# Mutations in a nanobody designed against a DUF1127 protein

The target was the DUF1127 domain-containing protein of *Sulfitobacter marinus*.

Target sequence: MAYLNATTAPSLADRFNAVMSMIATRRKQARVYRATFNELSSLSNRELADLGMSRSQIRSIALETGRNAA

Starting nanobody, numbered sequentially rather than by an antibody scheme: QVQLVETGGGLVQPGGSLRLSCTASGFTSGSGFLTWYRQAPGKQRELVAVISLIGAFENYTDSVRGRFTISRDNTKNMVYLQMNSLKPEDTAVYYCNVVRGGSWGQGTQVTVSS

A model of the two together, with the target as the first chain:
């Protein structure tokens, strides 16, 4: 038996935990997306311009911010 | 009304670093973003960086991207601007403000000169 040189295949528990971790990450990303979108959407066009952005950019900015939260 | 106080400016050589601090009295939940601006003599005030006080959003003007980092410490109600690789072009009075209800403070002078 080559235990010192063998890799152990992931168990069913390991695969389940990987799926749960991925779900938690996706949920955090969704929360960050919604929070960013809601924050920016609550600003007037003038307030958005003070931040260097336009209202048409809000969705793409919120998507990027959510993706980067993981 | 939110009163902003900027600190941490000074004289530094090119390539040097400074860390600016912004302290606010009376921050409210309605004030969701804090922005750093700078104004060089004879120029208009320009955007430098912005951070969400609640979320994860931050952004920078192109001339400072990669050199400056905005961050916050919610436990102390402080926002920081870490300025690395400073250039003479960064010389200005730096101000922080919030997008709603803020008043301009006196600013903090940053001078980058050999």
């Amino acid at each position: 038996m080559a235990y010192l040189n063998a890799t152990t295949a992931p168990s069913l528990a390991d695969r389940f935990n990987a799926v749960m971790s991925m779900i938690a990450t996706r949920r955090k990303q969704a929360r960050v997306y919604r929070a960013t979108f809601n924050e920016l959407s609550s600003l007037s066009n003038r307030e958005l311009a003070d931040l260097g952005m336009s209202r048409s950019q809000i969705r793409s900015i919120a998507l990027e911010t959510g993706r980067n939260a993981a | 009304q939110v009163q902003l106080v900027e600190t941490g400016g000074g004289l530094v050589q090119p390539g040097g670093s400074l860390r600016l601090s912004c302290t606010a009295s009376g921050f409210t939940s309605g004030s969701g973003f804090l922005t750093w601006y700078r104004q060089a003599p004879g120029k208009q005030r320009e955007l430098v960086a912005v951070i969400s006080l609640i979320g994860a959003f931050e952004n920078y003007t192109d001339s400072v991207r990669g050199r400056f980092t905005i961050s916050r410490d919610n436990t102390k109600n402080m926002v920081y601007l870490q300025m690395n690789s400073l250039k003479p072009e960064d010389t200005a009075v730096y101000y922080c403000n919030v997008v709603r209800g803020g008043s301009w403070g006196q600013g903090t002078q940053v001078t980058v000169s050999s």

All structures and effects on binding described here were predicted by computation, and none was measured.

## Trial 1

I54N/G55K ranked lower than the parent, at this point the starting design. Neither Ile54 nor Gly55, in the binder's CDR2, had made steady contact with the target. With a polar and a charged side chain in their place, the binder could not be positioned reliably, which the old contacts did not explain.

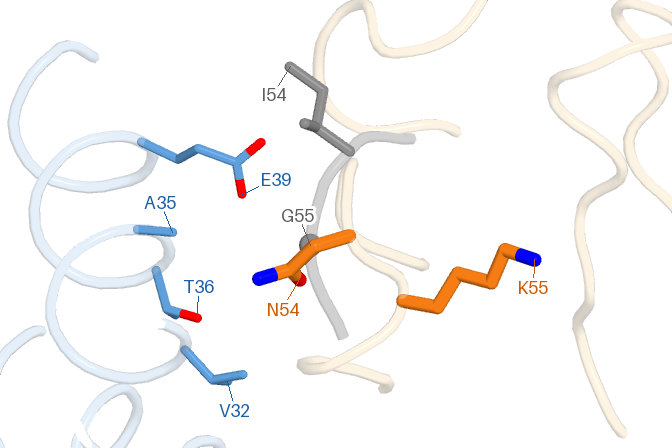
I54N/G55K laid onto the parent's pose near target Val32, Ala35, Thr36 and Glu39, with old side chains gray, new ones orange and target residues blue. Only one of the repeated predictions is pictured each time, with dashes for its possible hydrogen bonds; the text counts only contacts that most of the models share.

## Trial 2

S52G/G55F was computed to be unfavorable. Binder Ser52, like Gly55, had no stable partner on the target, yet the variant's pose was uncertain. Moving a glycine within CDR2 and adding a bulky ring may have altered the loop's preferred shape.

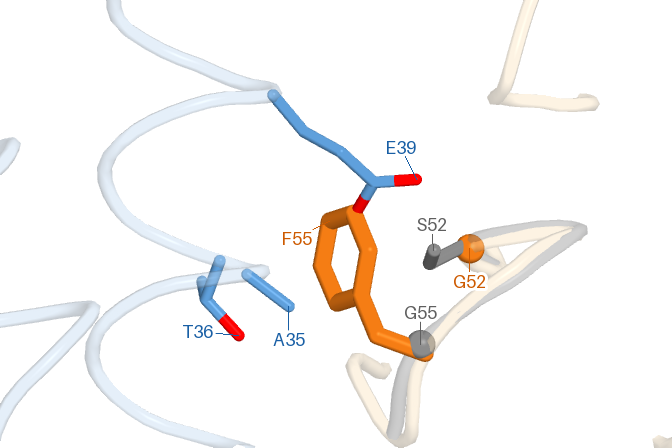
S52G/G55F laid onto the parent's pose beside target Ala35, Thr36 and Glu39.

## Trial 3

F33Y/G101N ranked far higher and became the parent. In the binder's CDR1, Phe33 had rested against target Glu39 and Leu40. Tyr33 kept Leu40 and traded Glu39 for Thr36, Leu51 and Met53, a largely hydrophobic surface suited to an aromatic ring. Binder Ala56 also gained contact with target Asn68.

Position 101, in CDR3, made no steady contact before or after. The contacts therefore pointed toward the tyrosine, although an indirect contribution from Asn101 could not be excluded.

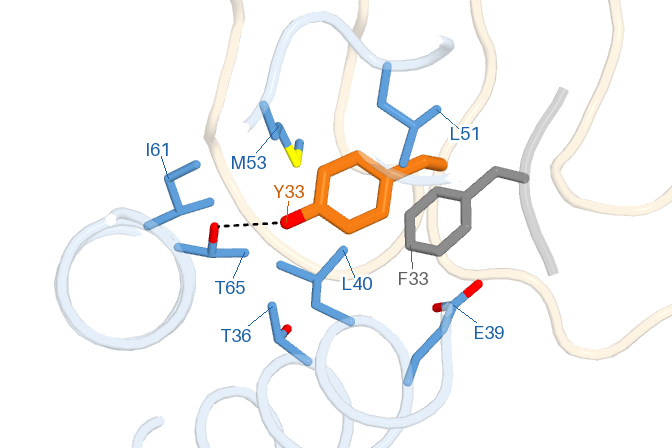
F33Y among target Thr36, Glu39, Leu40, Leu51 and Met53.

## Trial 4

V99L/R100G was computed to be strongly unfavorable, and no dependable pose emerged. In the parent's CDR3, Val99 lay against target Leu43 and Leu51. Arg100 lay along target Glu47, formed a salt bridge with it and hydrogen-bonded to the backbone of Ser42. Glycine can supply none of these side-chain interactions, a plausible cost, though the longer leucine may also have fitted poorly.

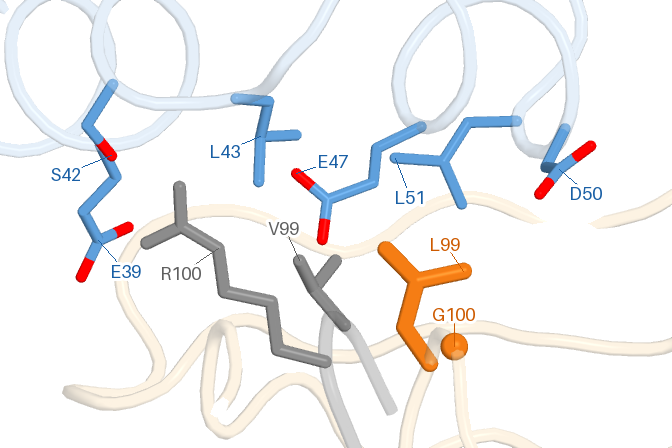
V99L/R100G with target Ser42, Leu43, Glu47 and Leu51.

## Trial 5

G32D/Y33K ranked far below the parent. The backbone of binder Gly32 had hydrogen-bonded to target Glu39, while Tyr33 covered the neighboring hydrophobic patch. The variant could not be placed with confidence. Aspartate would bring negative charge close to a glutamate, and lysine would replace a ring with a flexible, charged chain among nonpolar residues; either could have been costly.

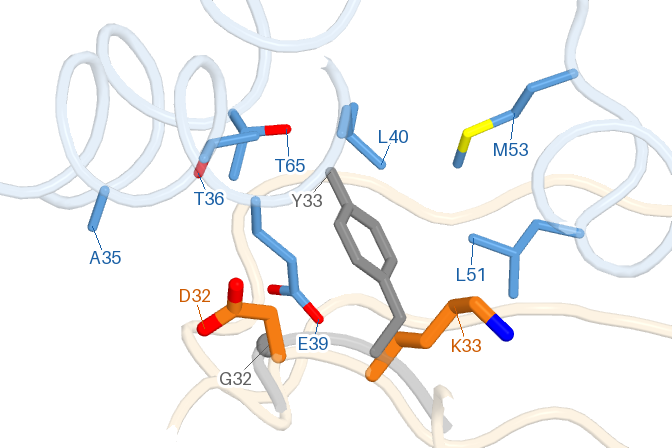
G32D/Y33K laid onto the parent's pose near target Thr36, Glu39, Leu40, Leu51 and Met53.

## Trial 6

Y33H/A56P ranked lower, and the pose shifted. Binder His33 kept target Thr36 but left Leu40, Leu51 and Met53, instead lying against Glu39 and hydrogen-bonding to it through backbone and side chain. Pro56 extended the alanine's contact with target Asn68 to Thr65 and Ala69.

Elsewhere, binder Leu47 met target Glu47, and binder Asn59 touched target Leu51 and bonded to its backbone. However, binder Tyr37 lost its hydrogen bond to the backbone of target Asp50, while binder Phe57 and Val99 parted from target Glu64 and Leu43, respectively. The new contacts apparently did not repay those given up.

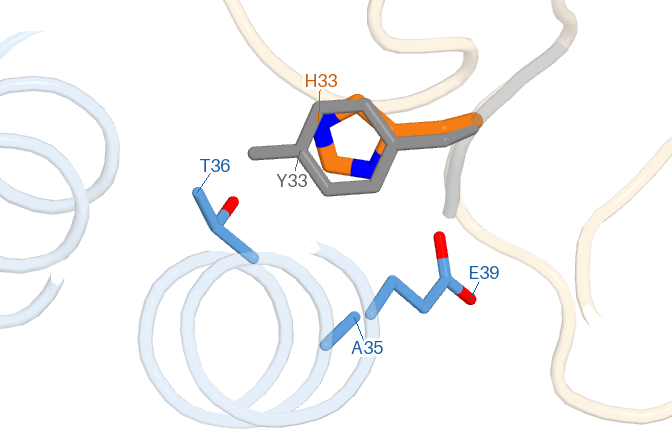
Y33H near target Ala35, Thr36 and Glu39, with the parent laid onto the new pose.

## Trial 7

F57L/V99W was computed to be unfavorable. Binder Phe57 had spanned target Met53, Ile61, Glu64 and Thr65, whereas Leu57, in a shifted pose, met only Leu40. Trp99 retained target Leu43 and Leu51 and added Glu47 and Asp50.

Binder Tyr33 gained a hydrogen bond to target Glu39 but lost Leu40 and Met53, and binder Gly32 lost its backbone bond to Glu39. Broader contact in CDR3 thus seemed not to offset the disruption in the other loops.

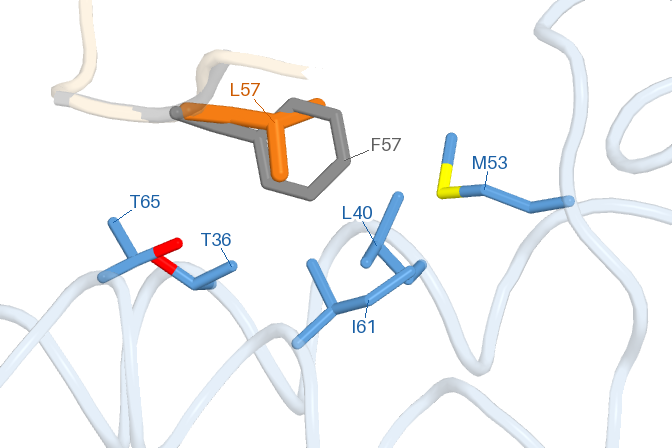
F57L near target Leu40, Met53, Ile61 and Thr65, with the parent laid onto the new pose.

## Trial 8

With S31F/A56L, the design ranked much lower and lacked a well-defined pose. Binder Ser31 had hydrogen-bonded to target Glu39, and Ala56 had sat against target Asn68. Phenylalanine has no hydroxyl to offer the carboxylate, and leucine may have been too large for the alanine's place.

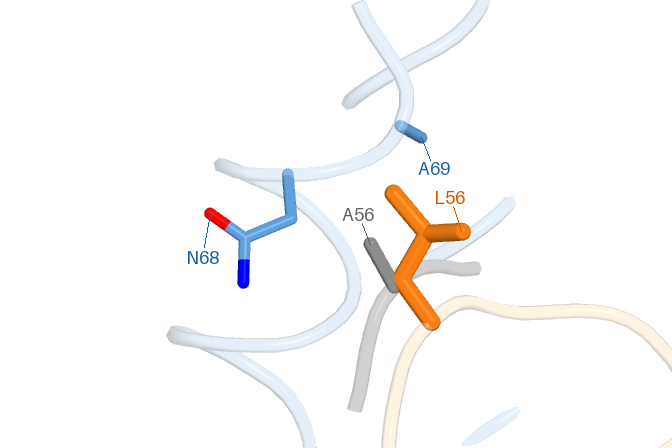
A56L beside target Asn68 and Ala69.

## Trial 9

S31A/G32L was also computed to be strongly unfavorable, leaving the binder's placement unresolved. Both original CDR1 residues had hydrogen-bonded to target Glu39. Alanine removed the serine hydroxyl, and leucine put nonpolar bulk near the charge, so this part of the loop probably became a poorer partner for the glutamate.

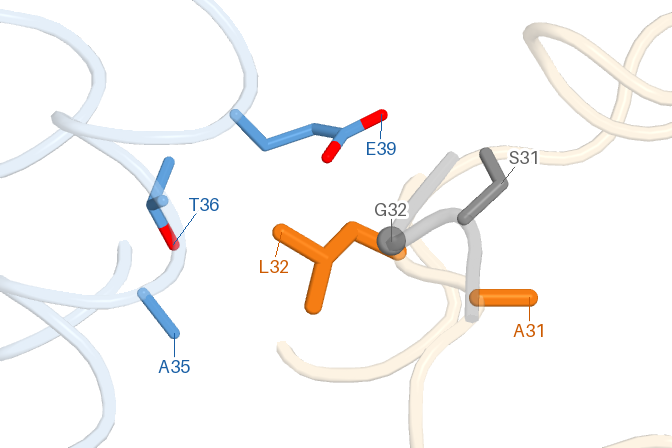
S31A/G32L beside target Ala35, Thr36 and Glu39.

## Trial 10

G55Y/F57I ranked far lower, with no reliable model of the complex. In this parent, binder Gly55 only grazed target Val32, Thr65 and Ala69. A tyrosine there may have crowded the target or strained CDR2, while the shorter, branched isoleucine was unlikely to cover the surface that Phe57 had.

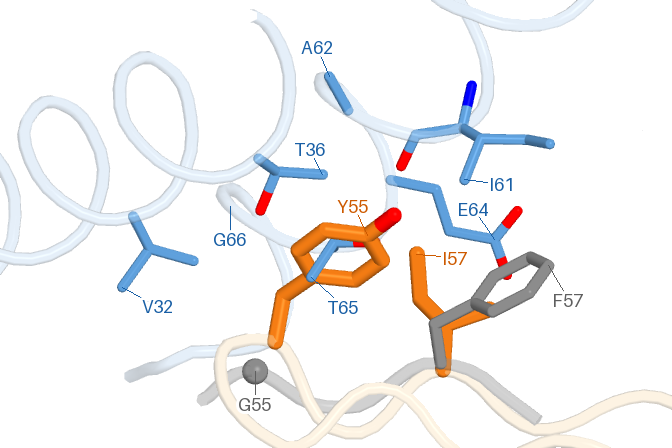
G55Y/F57I laid onto the parent's pose near target Val32, Ile61, Glu64 and Thr65.

## Trial 11

The pair G32Y/V99F was computed to be highly unfavorable. Rings replaced binder Gly32, beside target Glu39, and Val99, against target Leu43 and Leu51, and the pose became uncertain. Bulk at position 99 was not a sufficient explanation, since the larger tryptophan had been accommodated, with a shift, in trial 7.

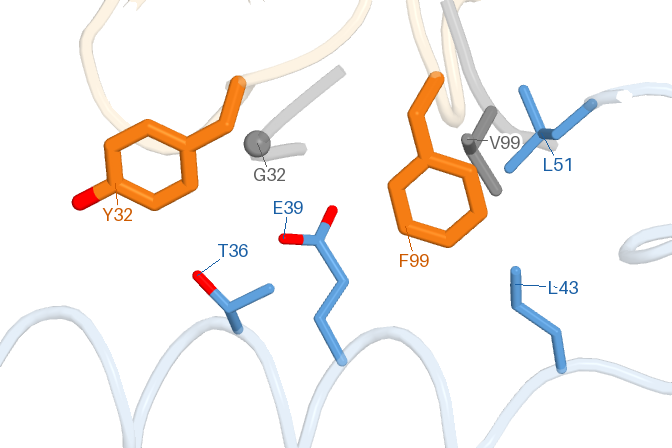
G32Y/V99F with target Thr36, Glu39, Leu43 and Leu51.

## Trial 12

G55S/F57L ranked well below the parent and gave no trustworthy pose. Leucine again removed the binder's ring from the surface around target Met53 and Ile61. Serine added little bulk, but every replacement of binder Gly55 had now accompanied an uncertain pose. CDR2 may depend on glycine's backbone freedom there, although that position was never changed alone.

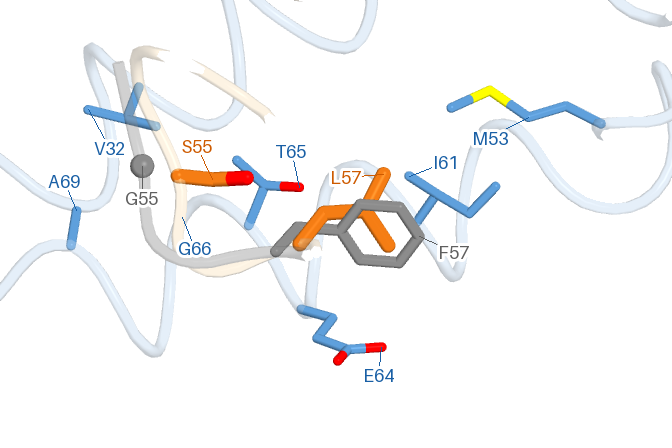
G55S/F57L laid onto the parent's pose near target Val32, Met53, Ile61, Glu64 and Thr65.

## Trial 13

G32N/Y33F was computed to be strongly unfavorable. It added an amide beside target Glu39 and removed the hydroxyl from the binder's ring near target Thr36, Leu40, Leu51 and Met53. Because the variant could not be positioned reliably, its contacts could not show which mutation was responsible.

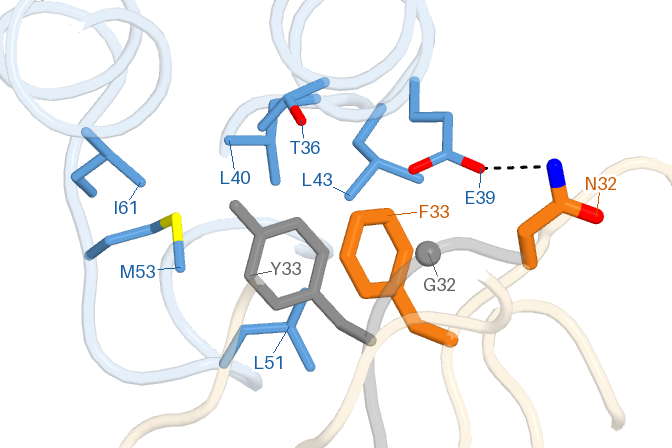
G32N/Y33F among target Thr36, Glu39, Leu40, Leu51 and Met53.

## Trial 14

I54S/R100G ranked far lower, again without a settled pose. Binder Ile54 had made nonpolar contact with target Val32, for which serine is poorly suited. As in trial 4, glycine removed the arginine that paired with target Glu47, supporting a role for that salt bridge without isolating it.

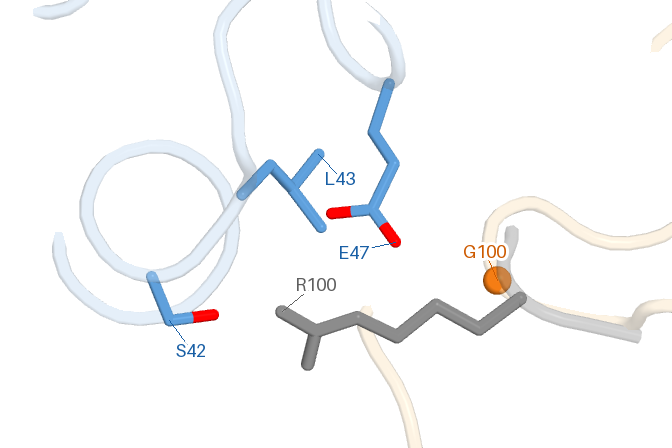
R100G laid onto the parent's pose beside target Ser42, Leu43 and Glu47.

## Trial 15

Although chemically conservative, Y33F/I54V ranked much lower. Binder Phe33 kept only target Leu40, giving up Thr36, Leu51 and Met53, and the shorter Val54 no longer held steady contact with target Val32. Binder Gly32 also lost its backbone bond to target Glu39. Together with trials 3 and 13, this suggested that tyrosine seated CDR1 better than phenylalanine, though no hydrogen bond from its hydroxyl was identified in the parent.

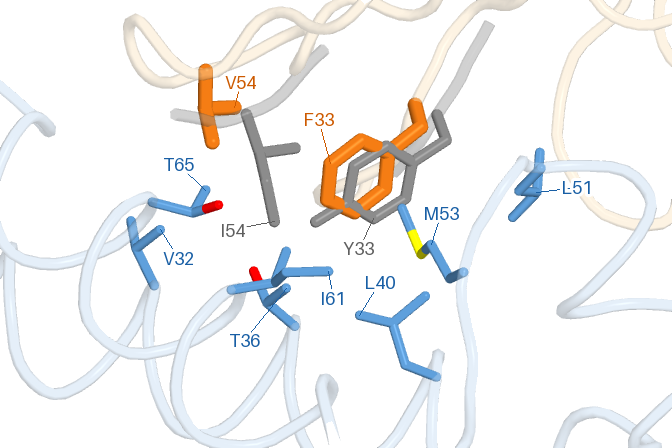
Y33F/I54V with target Val32, Thr36, Leu40, Leu51 and Met53.

## Trial 16

V50D/F57R was computed to be unfavorable. Binder Arg57 kept target Ile61, Glu64 and Thr65 and formed a salt bridge with Glu64, but lost Met53. Binder Ala56 gained a backbone-to-backbone hydrogen bond with target Thr65. In CDR2, Asp50 only brushed target Leu51, as the valine had. Placing a carboxylate beside a leucine, or losing the methionine contact, may have outweighed the polar gains.

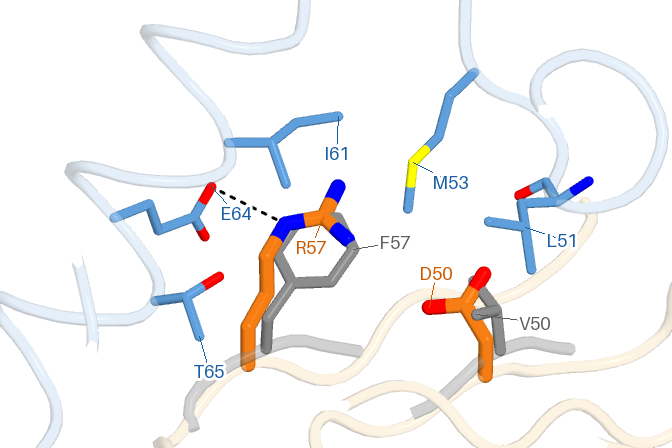
V50D/F57R with target Leu51, Met53, Ile61, Glu64 and Thr65.

## Trial 17

I54L/F57D ranked far below the parent, and its pose was undetermined. Leucine preserved the binder's hydrophobic character near target Val32, though with different branching. Aspartate seemed the likelier liability, since it replaced a ring with a short, negative side chain near both hydrophobic Ile61 and acidic Glu64 of the target.

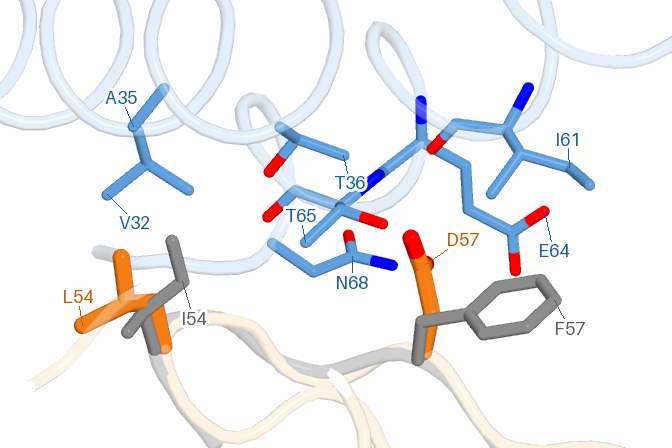
I54L/F57D laid onto the parent's pose near target Val32, Ile61, Glu64 and Thr65.

## Trial 18

G32N/F57W ranked higher and was carried forward. Binder Asn32 preserved the backbone hydrogen bond to target Glu39 and added another through its side chain, as an amide can with a carboxylate. Trp57 met the same target residues as phenylalanine, Met53, Ile61, Glu64 and Thr65, perhaps covering them more fully with its larger ring. The gain could not be divided between the mutations, but Asn32 was evidently tolerated here, with Tyr33 retained, in contrast to the combination in trial 13.

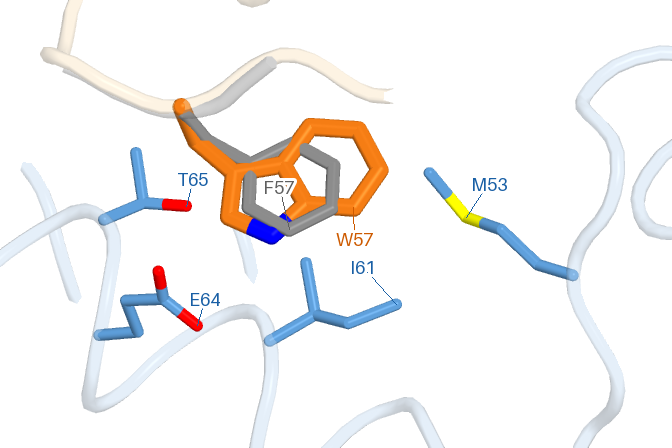
F57W against target Met53, Ile61, Glu64 and Thr65.

## What the predictions favored

The best design carried G32N/F33Y/F57W/G101N and ranked far higher than the start, with a predicted interface of moderate confidence.

Final sequence: QVQLVETGGGLVQPGGSLRLSCTASGFTSGSNYLTWYRQAPGKQRELVAVISLIGAWENYTDSVRGRFTISRDNTKNMVYLQMNSLKPEDTAVYYCNVVRNGSWGQGTQVTVSS

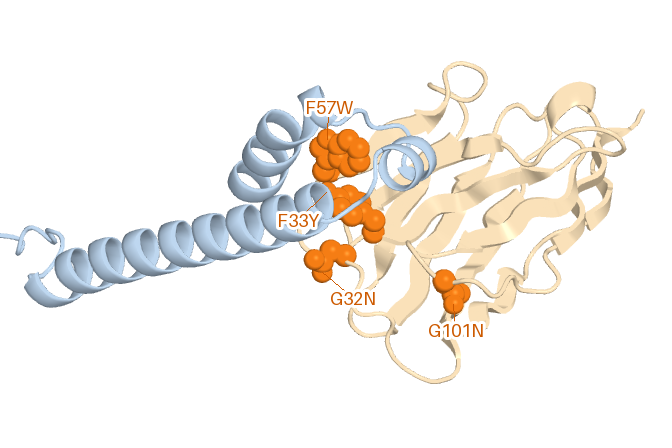
The whole final complex, with the target pale blue, the binder pale orange and side chains that differ from the start as orange spheres.

The predictions favored aromatic side chains over the target's hydrophobic surface: tyrosine at binder position 33 against Leu40, Leu51 and Met53, and tryptophan or phenylalanine at 57 against Met53, Ile61, Glu64 and Thr65. Aliphatic binder residues completed this coverage, with Ile54 on target Val32 and Val99 on target Leu43 and Leu51.

Polar partners were favored for the target's acidic residues. Binder Ser31 and Asn32 hydrogen-bonded to Glu39, and Arg100 paired with Glu47 while bonding to the backbone of Ser42. The binder's framework Tyr37 bonded to the backbone of target Asp50, and the small Ala56 touched target Asn68 and bonded to it through its own backbone.

Since mutations were always paired, the cautions were inferences. The predictions argued against replacing binder Tyr33, Ile54, Gly55, Arg100 or Val99, removing the ring at 57, placing acidic residues near the target's glutamates, or making positions 31 and 32 nonpolar. Variants that gained polar bonds while giving up hydrophobic contacts ranked lower, whereas the last gain added a hydrogen bond and kept both aromatic rings in place.